Researcher: The starting design is a 67-residue minibinder against a glucose-6-phosphate isomerase-like protein from Pelagibacter ubique.

Target: MKIIINKKKISNYTERVFSDIFVLKSKYIKILKTKADKSNNKSYRILFHKNNSHLTHEMMICFKKNAVVPVHKHPGKRSESYHIVEGSMDVYFFKDNGKPIGYISLSKKNNQIFYRLSSSKFHLLVPTSEYLIYHETVTGPFLSKADIIYPKWSANFNEISKINSFIKKNKNVIKKL

Starting binder: QESPAEKRYDAAYARWEKAGDAVVTAGNPSPAQLKELEAARKEYKDAFRVLMKGHFSPEQEEEIYGQ

Structure prediction before any mutation:
């Protein structure tokens, strides 16, 4: 199977595919890891949708352990899904006021490789492996770049030490979904 | 109990959520819907910047508010 690639780097941590038919070869998983190693935020992603006006946004994302993935959501009743390719993550969900709802753990090792969020909620993604690689979809359309809502309590989760402290203090009492 | 900055954020959040819902529901949104989405985004970013003053590094501010 051939990779048909017409893609362009958009930022230090993002590239976009413009081909109508796209096949990602498994060797690009190593390339994603290398690019995440070199990035300024411990992450790298390939966007598969040609522009932000598409109704389905799809991407492959690599996060390194200790990447700070801010608590966020998207504006409106949008759905998202994650499918694990390699590694593991925990995802914490919150009410608008910051009260934790619960969390999930995703990995091939625990046989929980996919989740879907039917309507947008504030969520915190925590990579739990040295490299996490997953496919993400999100309901579009968006403006010229992905629109992201951060909660008014964002300062509680804006660095890795605060995230780690939250987990240490709260994971035992937060419902595992 | 909310500060003025929190009240402004809450209003901006509600506005952007509503504009986002309209765009998603439409599927092929009108120019007016896209204009409102852009305006709501701008007001949200302004409200969030005021509320979060002093809480983010310059690098984080560039990611959140950058042009």
């Amino acid at each position: 199977m051939k990779i048909i690639i017409n893609k362009k780097k958009i930022s230090n941590y993002t590239e976009r595919v413009f081909s109508d038919i796209f096949v990602l070869k498994s060797k690009y998983i190593k390339i994603l890891k290398t690019k995440a190693d070199k990035s300024n935020n411990k992450s790298y992603r390939i966007l598969f949708h040609k522009n932000n006006s598409h109704l389905t946004h799809e991407m492959m994302i690599c996060f390194k352990k200790n990447a700070v993935v801010p608590v966020h959501k998207h504006p409106g009743k949008r759905s998202e899904s994650y499918h694990i390719v390699e590694g593991s993550m925990d995802v914490y969900f919150f009410k608008d006021n910051g009260k934790p709802i619960g969390y999930i753990s995703l990995s091939k090792k625990n046989n929980q490789i996919f989740y879907r969020l039917s309507s947008s909620k504030f969520h915190l993604l925590v990579p739990t492996s040295e490299y996490l690689i997953y496919h993400e979809t999100v309901t579009g359309p968006f403006l010229s770049k992905a629109d992201i809502i951060y909660p008014k309590w964002s300062a509680n989760f804006n660095e890795i030490s605060k995230i780690n402290s939250f987990i240490k203090k709260n994971k035992n009492v937060i419902k595992k979904l | 109990q909310e500060s003025p900055a929190e009240k402004r954020y809450d209003a901006a959040y509600a506005r952007w959520e509503k504009a986002g819902d309209a765009v998603v529901t439409a599927g092929n949104p009108s120019p007016a819907q896209l204009k409102e989405l852009e305006a709501a985004r701008k007001e949200y970013k302004d409200a969030f910047r005021v509320l979060m003053k002093g809480h983010f590094s310059p690098e984080q501010e560039e990611e959140i508010y950058g042009q």

How does it sit?

Modeller: The structures and the effects on binding discussed here are all computational predictions, not measurements. The binder has three helices and lies mainly against target loops. Its first helix meets the target's K73 to R78 stretch and, together with the second, flanks the loop from target P141 to K152. The third helix and the turn before it reach target Y150, A155 and N158. This design is the initial running best.

Researcher: Take D21L+V24I+M52F. Binder D21 rests on target G76 and hydrogen-bonds to the K77 backbone, while V24 lies against target R78 and M52 against target K152. Would you expect this candidate to help the binder engage?

Modeller: No, it should hinder engagement greatly. No reliable bound arrangement emerges. Leucine lacks aspartate's polar side chain, which may matter beside this basic target loop, but any of the substitutions could be responsible.

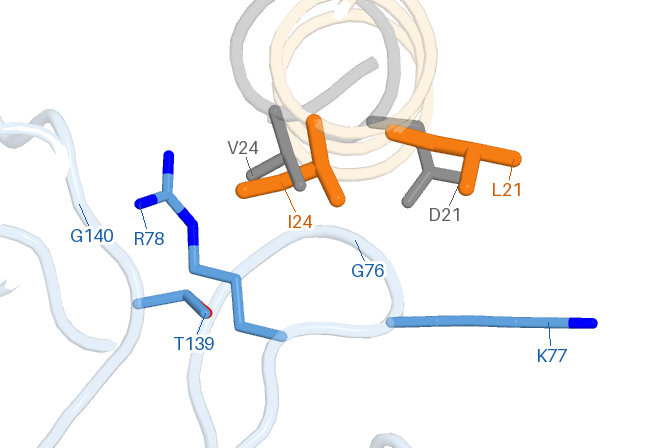
V24I and D21L near target G76, K77 and R78, with old side chains gray, new ones orange and target residues blue. Throughout, dashed lines are the polar contacts of just the one model drawn; a bond that most other predictions lack is treated as absent in the text.

Researcher: Does V24Q+Y44V weaken predicted binding? V24 touches target R78, and Y44 lies against target I149 and hydrogen-bonds to the Y150 backbone.

Modeller: Yes, severely. Neither new residue keeps a lasting contact, and the binder shifts. Binder Y9 leaves target P151, and binder Y13 stops resting on target D96 and F122. Valine has neither tyrosine's reach nor its hydroxyl, so an anchor may be lost, though V24Q could contribute too.

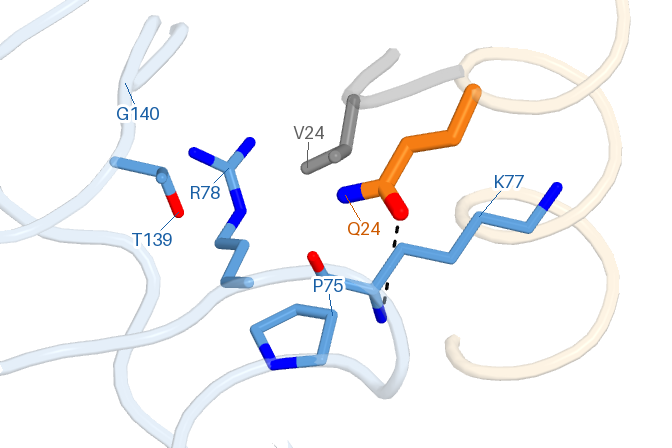
V24Q with target P75, K77, R78, T139 and G140.

Researcher: In Y9F+E17K+V24A, the original Y9 hydrogen-bonds to the target's Y150 backbone and touches its P151 and K152. E17 forms a salt bridge with target K73, bonds to the G76 backbone and touches I149. V24 meets target R78. Is predicted binding preserved, improved or reduced?

Modeller: Reduced. F9 keeps only target K152, while K17 and A24 make no persistent contact. Binder Y13 loses its packing against target K73, D96 and F122, and new contacts elsewhere, such as binder E6 with target K152, fail to compensate. Placing a lysine opposite target K73 plausibly hurts, as might removing the tyrosine hydroxyl.

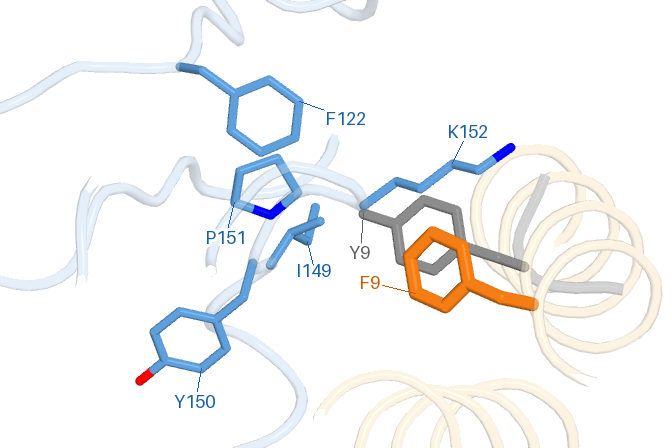
Y9F with target F122 and I149 through K152.

Researcher: Would you expect E2H+G66D to help? E2 has a salt bridge with target K152, and G66 grazes target K145.

Modeller: No, it should hinder engagement. H2 only brushes target K152, D66 finds no stable partner, and binder E63 loses its hydrogen bond to the target's Y13. These peripheral changes leave the cause unclear.

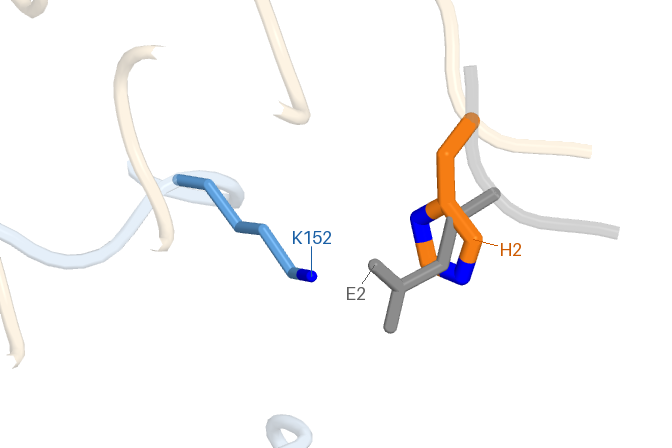
E2H beside target K152.

Researcher: Does Y13F+L51Y+F56I weaken predicted binding? Binder Y13 hydrogen-bonds to target K73 and D96 and nestles against them, F122 and I149. L51 touches target K152, and F56 touches target N158.

Modeller: Yes, greatly, and the binder's placement becomes uncertain. Phenylalanine keeps the ring but drops the hydroxyl that suits a site lined by charged groups. That is a reasonable suspect, although the other substitutions also reshape the interface.

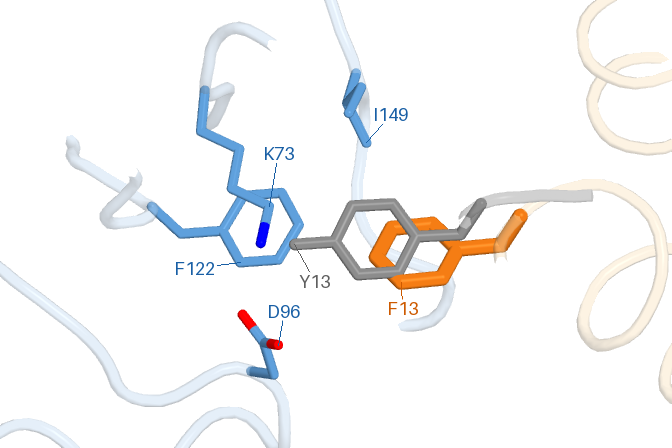
Y13F among target K73, D96, F122 and I149.

Researcher: Consider D10L+F48L+E63L. D10 pairs with target K152, F48 lies against target Y150 and S154, and E63 hydrogen-bonds to the target's Y13. Is predicted binding preserved, improved or reduced?

Modeller: Sharply reduced, with no trustworthy model of the complex. Leucine can supply neither the acids' polar interactions nor phenylalanine's broad face, so several losses may add up.

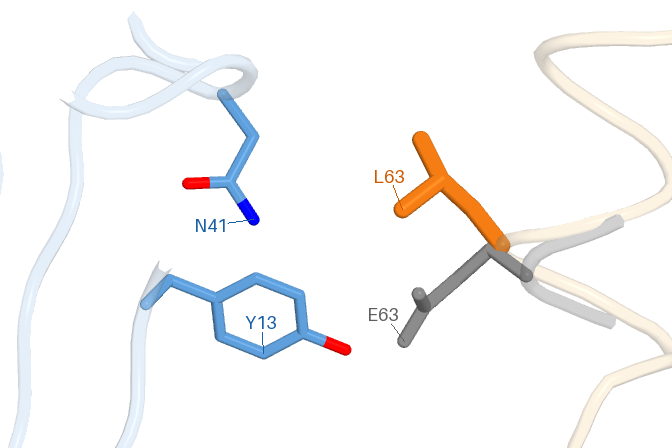
E63L laid onto the earlier design's pose, near target Y13 and N41.

Researcher: Would you expect E17F+D21L+R41M to help? E17 engages target K73, G76 and I149, and D21 meets target G76 and K77. R41 rests on target L143 and forms a salt bridge with D147.

Modeller: No, it should be a major hindrance. The binder has no convincing placement. Each substitution trades a charge for a nonpolar group, and I suspect the target's lysine-bearing loop is poorly matched without the acids.

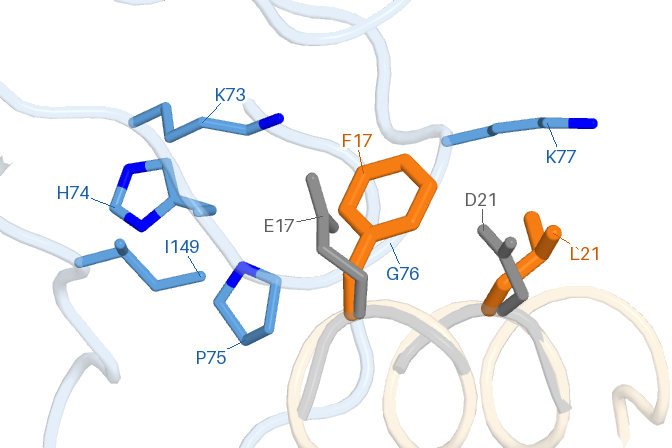
E17F and D21L laid onto the earlier design's pose, beside target K73 through K77 and I149.

Researcher: Does E6K+W16H+G27L weaken predicted binding? E6 skims target K152, W16 covers target P75 and D147 through I149, and G27 lightly meets target L55 and P141.

Modeller: Yes, by a wide margin, and no dependable complex forms in the model. Histidine offers less nonpolar surface, lysine may repel target K152, and leucine may strain a binder loop that had flexible glycine. Their shares cannot be separated.

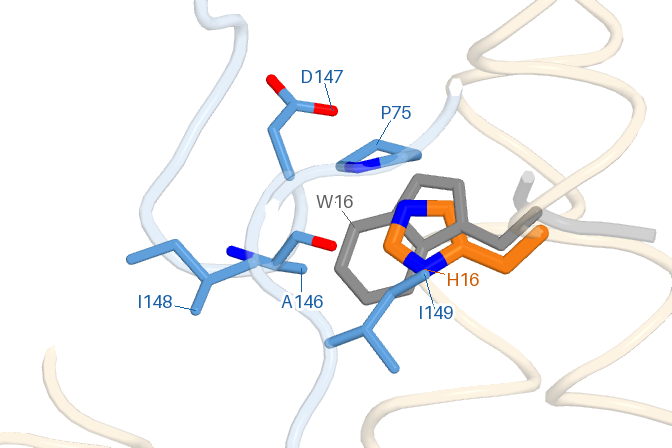
W16H with target P75 and A146 through I149.

Researcher: For V24A+K45R+L51F, V24 touches target R78, K45 has no regular partner, and L51 touches target K152. Is predicted binding preserved, improved or reduced?

Modeller: Greatly reduced. A24 sits free of the target, R45 grazes target K145, and F51 stays on target K152. The binder moves, gaining an E6 salt bridge to that lysine but losing E2's. Binder Y9 and Y13 also slip off target P151 and D96, respectively. Every candidate replacing V24 has fared worse, suggesting it helps seat the helix, though it has never changed alone.

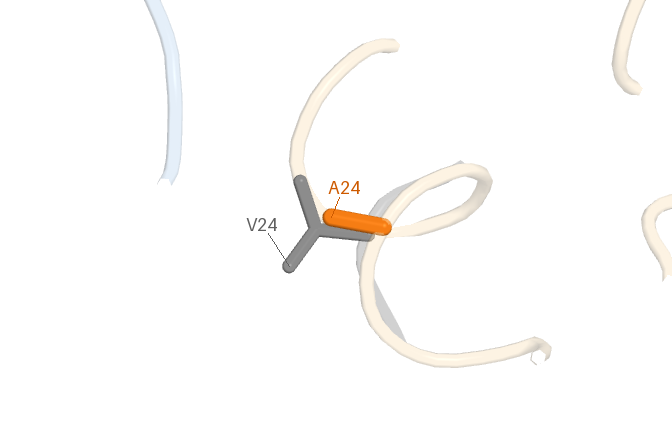
V24A with the old binder laid onto the new pose and no target residue near enough to draw.

Researcher: Would you expect K45R+Q60N to help? K45 has no lasting target contact, and Q60 hydrogen-bonds to the backbone of target N158.

Modeller: No, it should hinder engagement badly, leaving the bound position unresolved. The shorter asparagine might not reach that backbone, but K45R also appears in the previous candidate. The contacts do not explain so large an effect from such conservative substitutions.

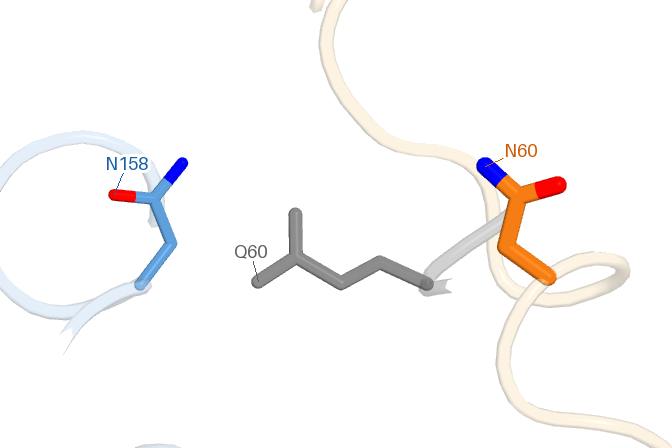
Q60N laid onto the earlier design's pose, beside target N158.

Researcher: Does E17D+Q67N weaken predicted binding? E17 has its salt bridge to target K73, its bond to the G76 backbone and its contact with I149. Q67 has no consistent partner.

Modeller: No, it is predicted to strengthen it, and this candidate becomes the running best. D17 keeps the salt bridge and the bond to target G76, and adds a backbone-to-backbone hydrogen bond with that glycine. It gives up target I149, and binder P29 leaves target P141. N67 just brushes target S144 and K145. The shorter acid may let the helix sit closer to the loop, though N67 could share the credit.

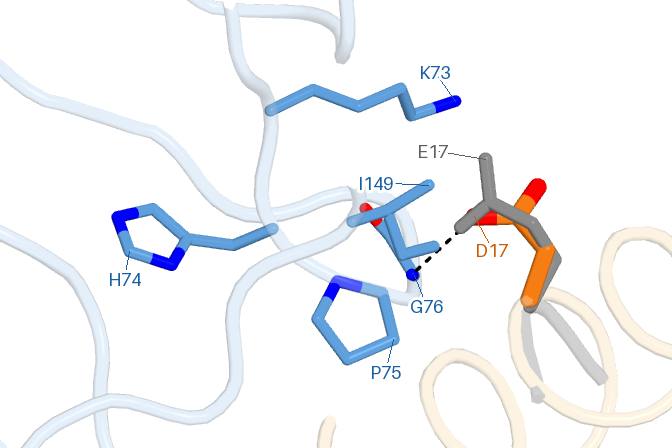
E17D with target K73 through G76 and I149.

Researcher: On that new background, take D17L+L51D. D17 holds target K73 and G76, and L51 lies against target K152. Is predicted binding preserved, improved or reduced?

Modeller: Heavily reduced, with no credible bound arrangement. Leucine cannot form the salt bridge, consistent with position 17 preferring an acid. Aspartate at 51 might seem to suit a lysine, but leucine there probably meets the lysine's hydrocarbon stem rather than its charged tip.

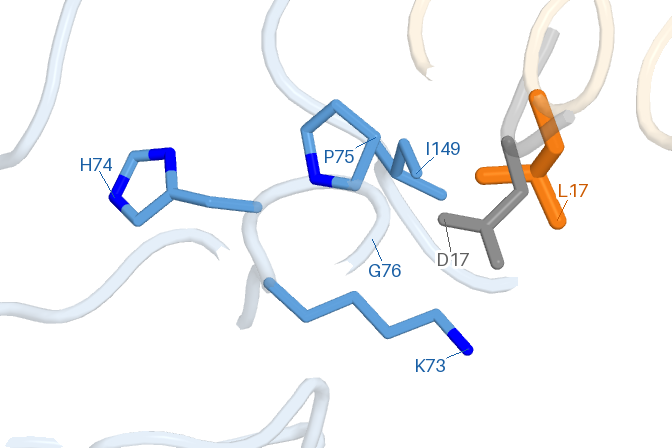
D17L with target K73 through G76 and I149.

Researcher: Would you expect L37Y+E38D+E59Q to help? In the running best, L37 and E38 both touch target L143, and E59 grazes target N40.

Modeller: Yes, it should help, and all of these are carried into the running best. Y37 spreads across target P75, L143 and D147 and hydrogen-bonds to R78 and D147. D38 and Q59 keep their predecessors' contacts. The gain comes despite binder R41 losing its bonds to target S144 and D147, and binder E63 its bond to target Y13. Tyrosine is the likeliest contributor, since its ring and hydroxyl can link both target loops, but it is not isolated here.

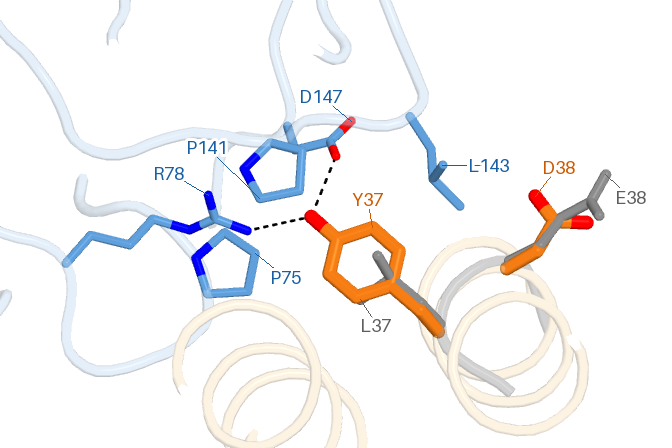
L37Y and E38D with target P75, R78, P141, L143 and D147.

Researcher: Does E2L+S3T+W16Y weaken predicted binding? E2 pairs with target K152, S3 has no stable contact, and W16 covers target P75 and D147 through I149.

Modeller: No, predicted binding looks about the same, so the running best stands. L2 only skims target K152, T3 remains unengaged, and Y16 retains target P75 and I149. The E2 salt bridge seems dispensable here, and tyrosine may preserve enough of tryptophan's nonpolar face.

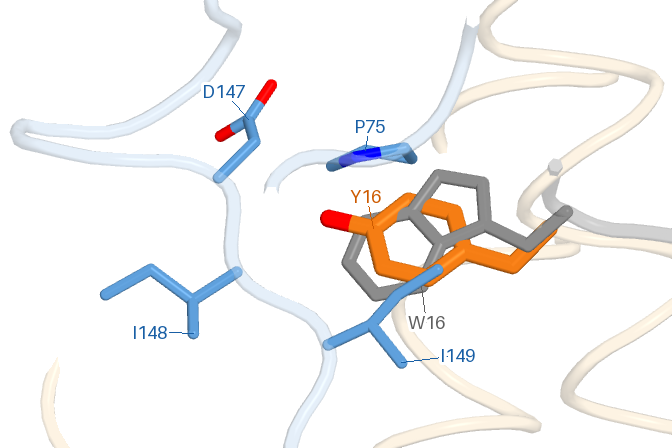
W16Y with target P75, D147, I148 and I149.

Researcher: In G27L+Y37Q+N67H, the outgoing G27 brushes target L55 and N67 brushes target K145. Y37 spans target P75, R78, L143 and D147. Is predicted binding preserved, improved or reduced?

Modeller: Greatly reduced. Q37 merely grazes target L143, and neither L27 nor H67 holds a contact. Binder V23 leaves target P141 and M52 leaves target K152, although binder Y9 gains a bond to that lysine's backbone. Glutamine probably cannot replace the ring linking the loops, but G27L also appears in an earlier poor candidate.

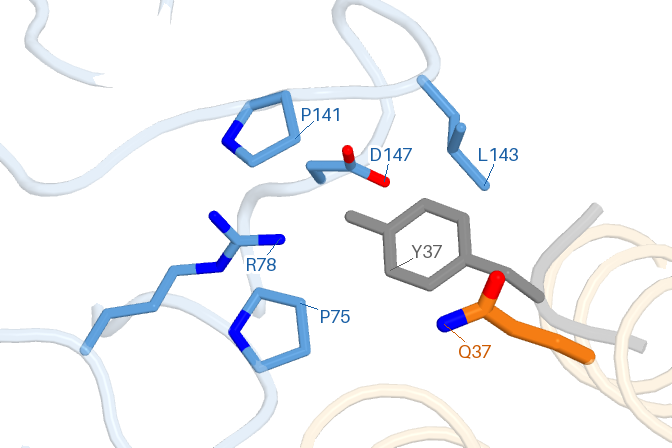
Y37Q with target P75, R78, P141, L143 and D147.

Researcher: Which design is best overall?

Modeller: The one carrying E17D+L37Y+E38D+E59Q+Q67N. It is predicted to bind far better than the start, with a confidently modelled interface.

Final binder: QESPAEKRYDAAYARWDKAGDAVVTAGNPSPAQLKEYDAARKEYKDAFRVLMKGHFSPQQEEEIYGN

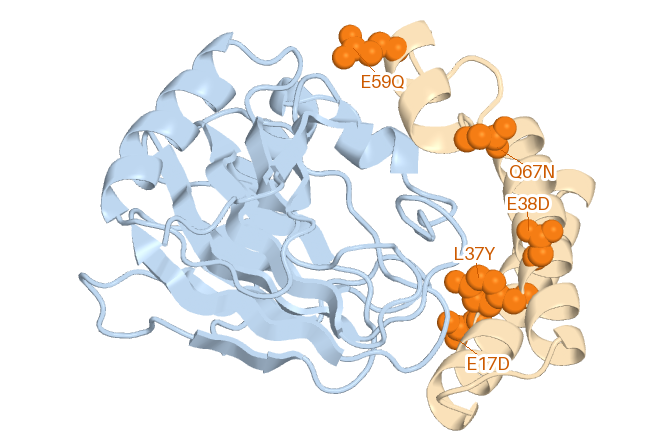
The final complex, with the target pale blue, the binder pale orange and side chains that differ from the start as orange spheres.

Researcher: What does this target want from a binder?

Modeller: The predictions favor aromatic side chains against its loops and acids beside its lysines, though grouped substitutions make each preference an inference. Tyrosines supply both packing and hydrogen bonds: binder Y13 at target K73 and D96, Y9 and Y44 along the target's Y150 backbone, and Y37 between target R78 and D147. Binder position 16 suits tryptophan or tyrosine over target P75 and I149. Aspartates at binder 17, 21 and 10 match target K73, K77 and K152, respectively. Binder V24, F48, L51, M52 and F56 add nonpolar packing, and Q60 reaches the backbone of target N158.

The predictions argue against making those aspartates nonpolar, putting a positive charge at 17, or stripping the tyrosines of their rings or hydroxyls. They also counsel caution in replacing binder V24, G27 or L51, and in treating swaps such as K45R or Q60N as harmless.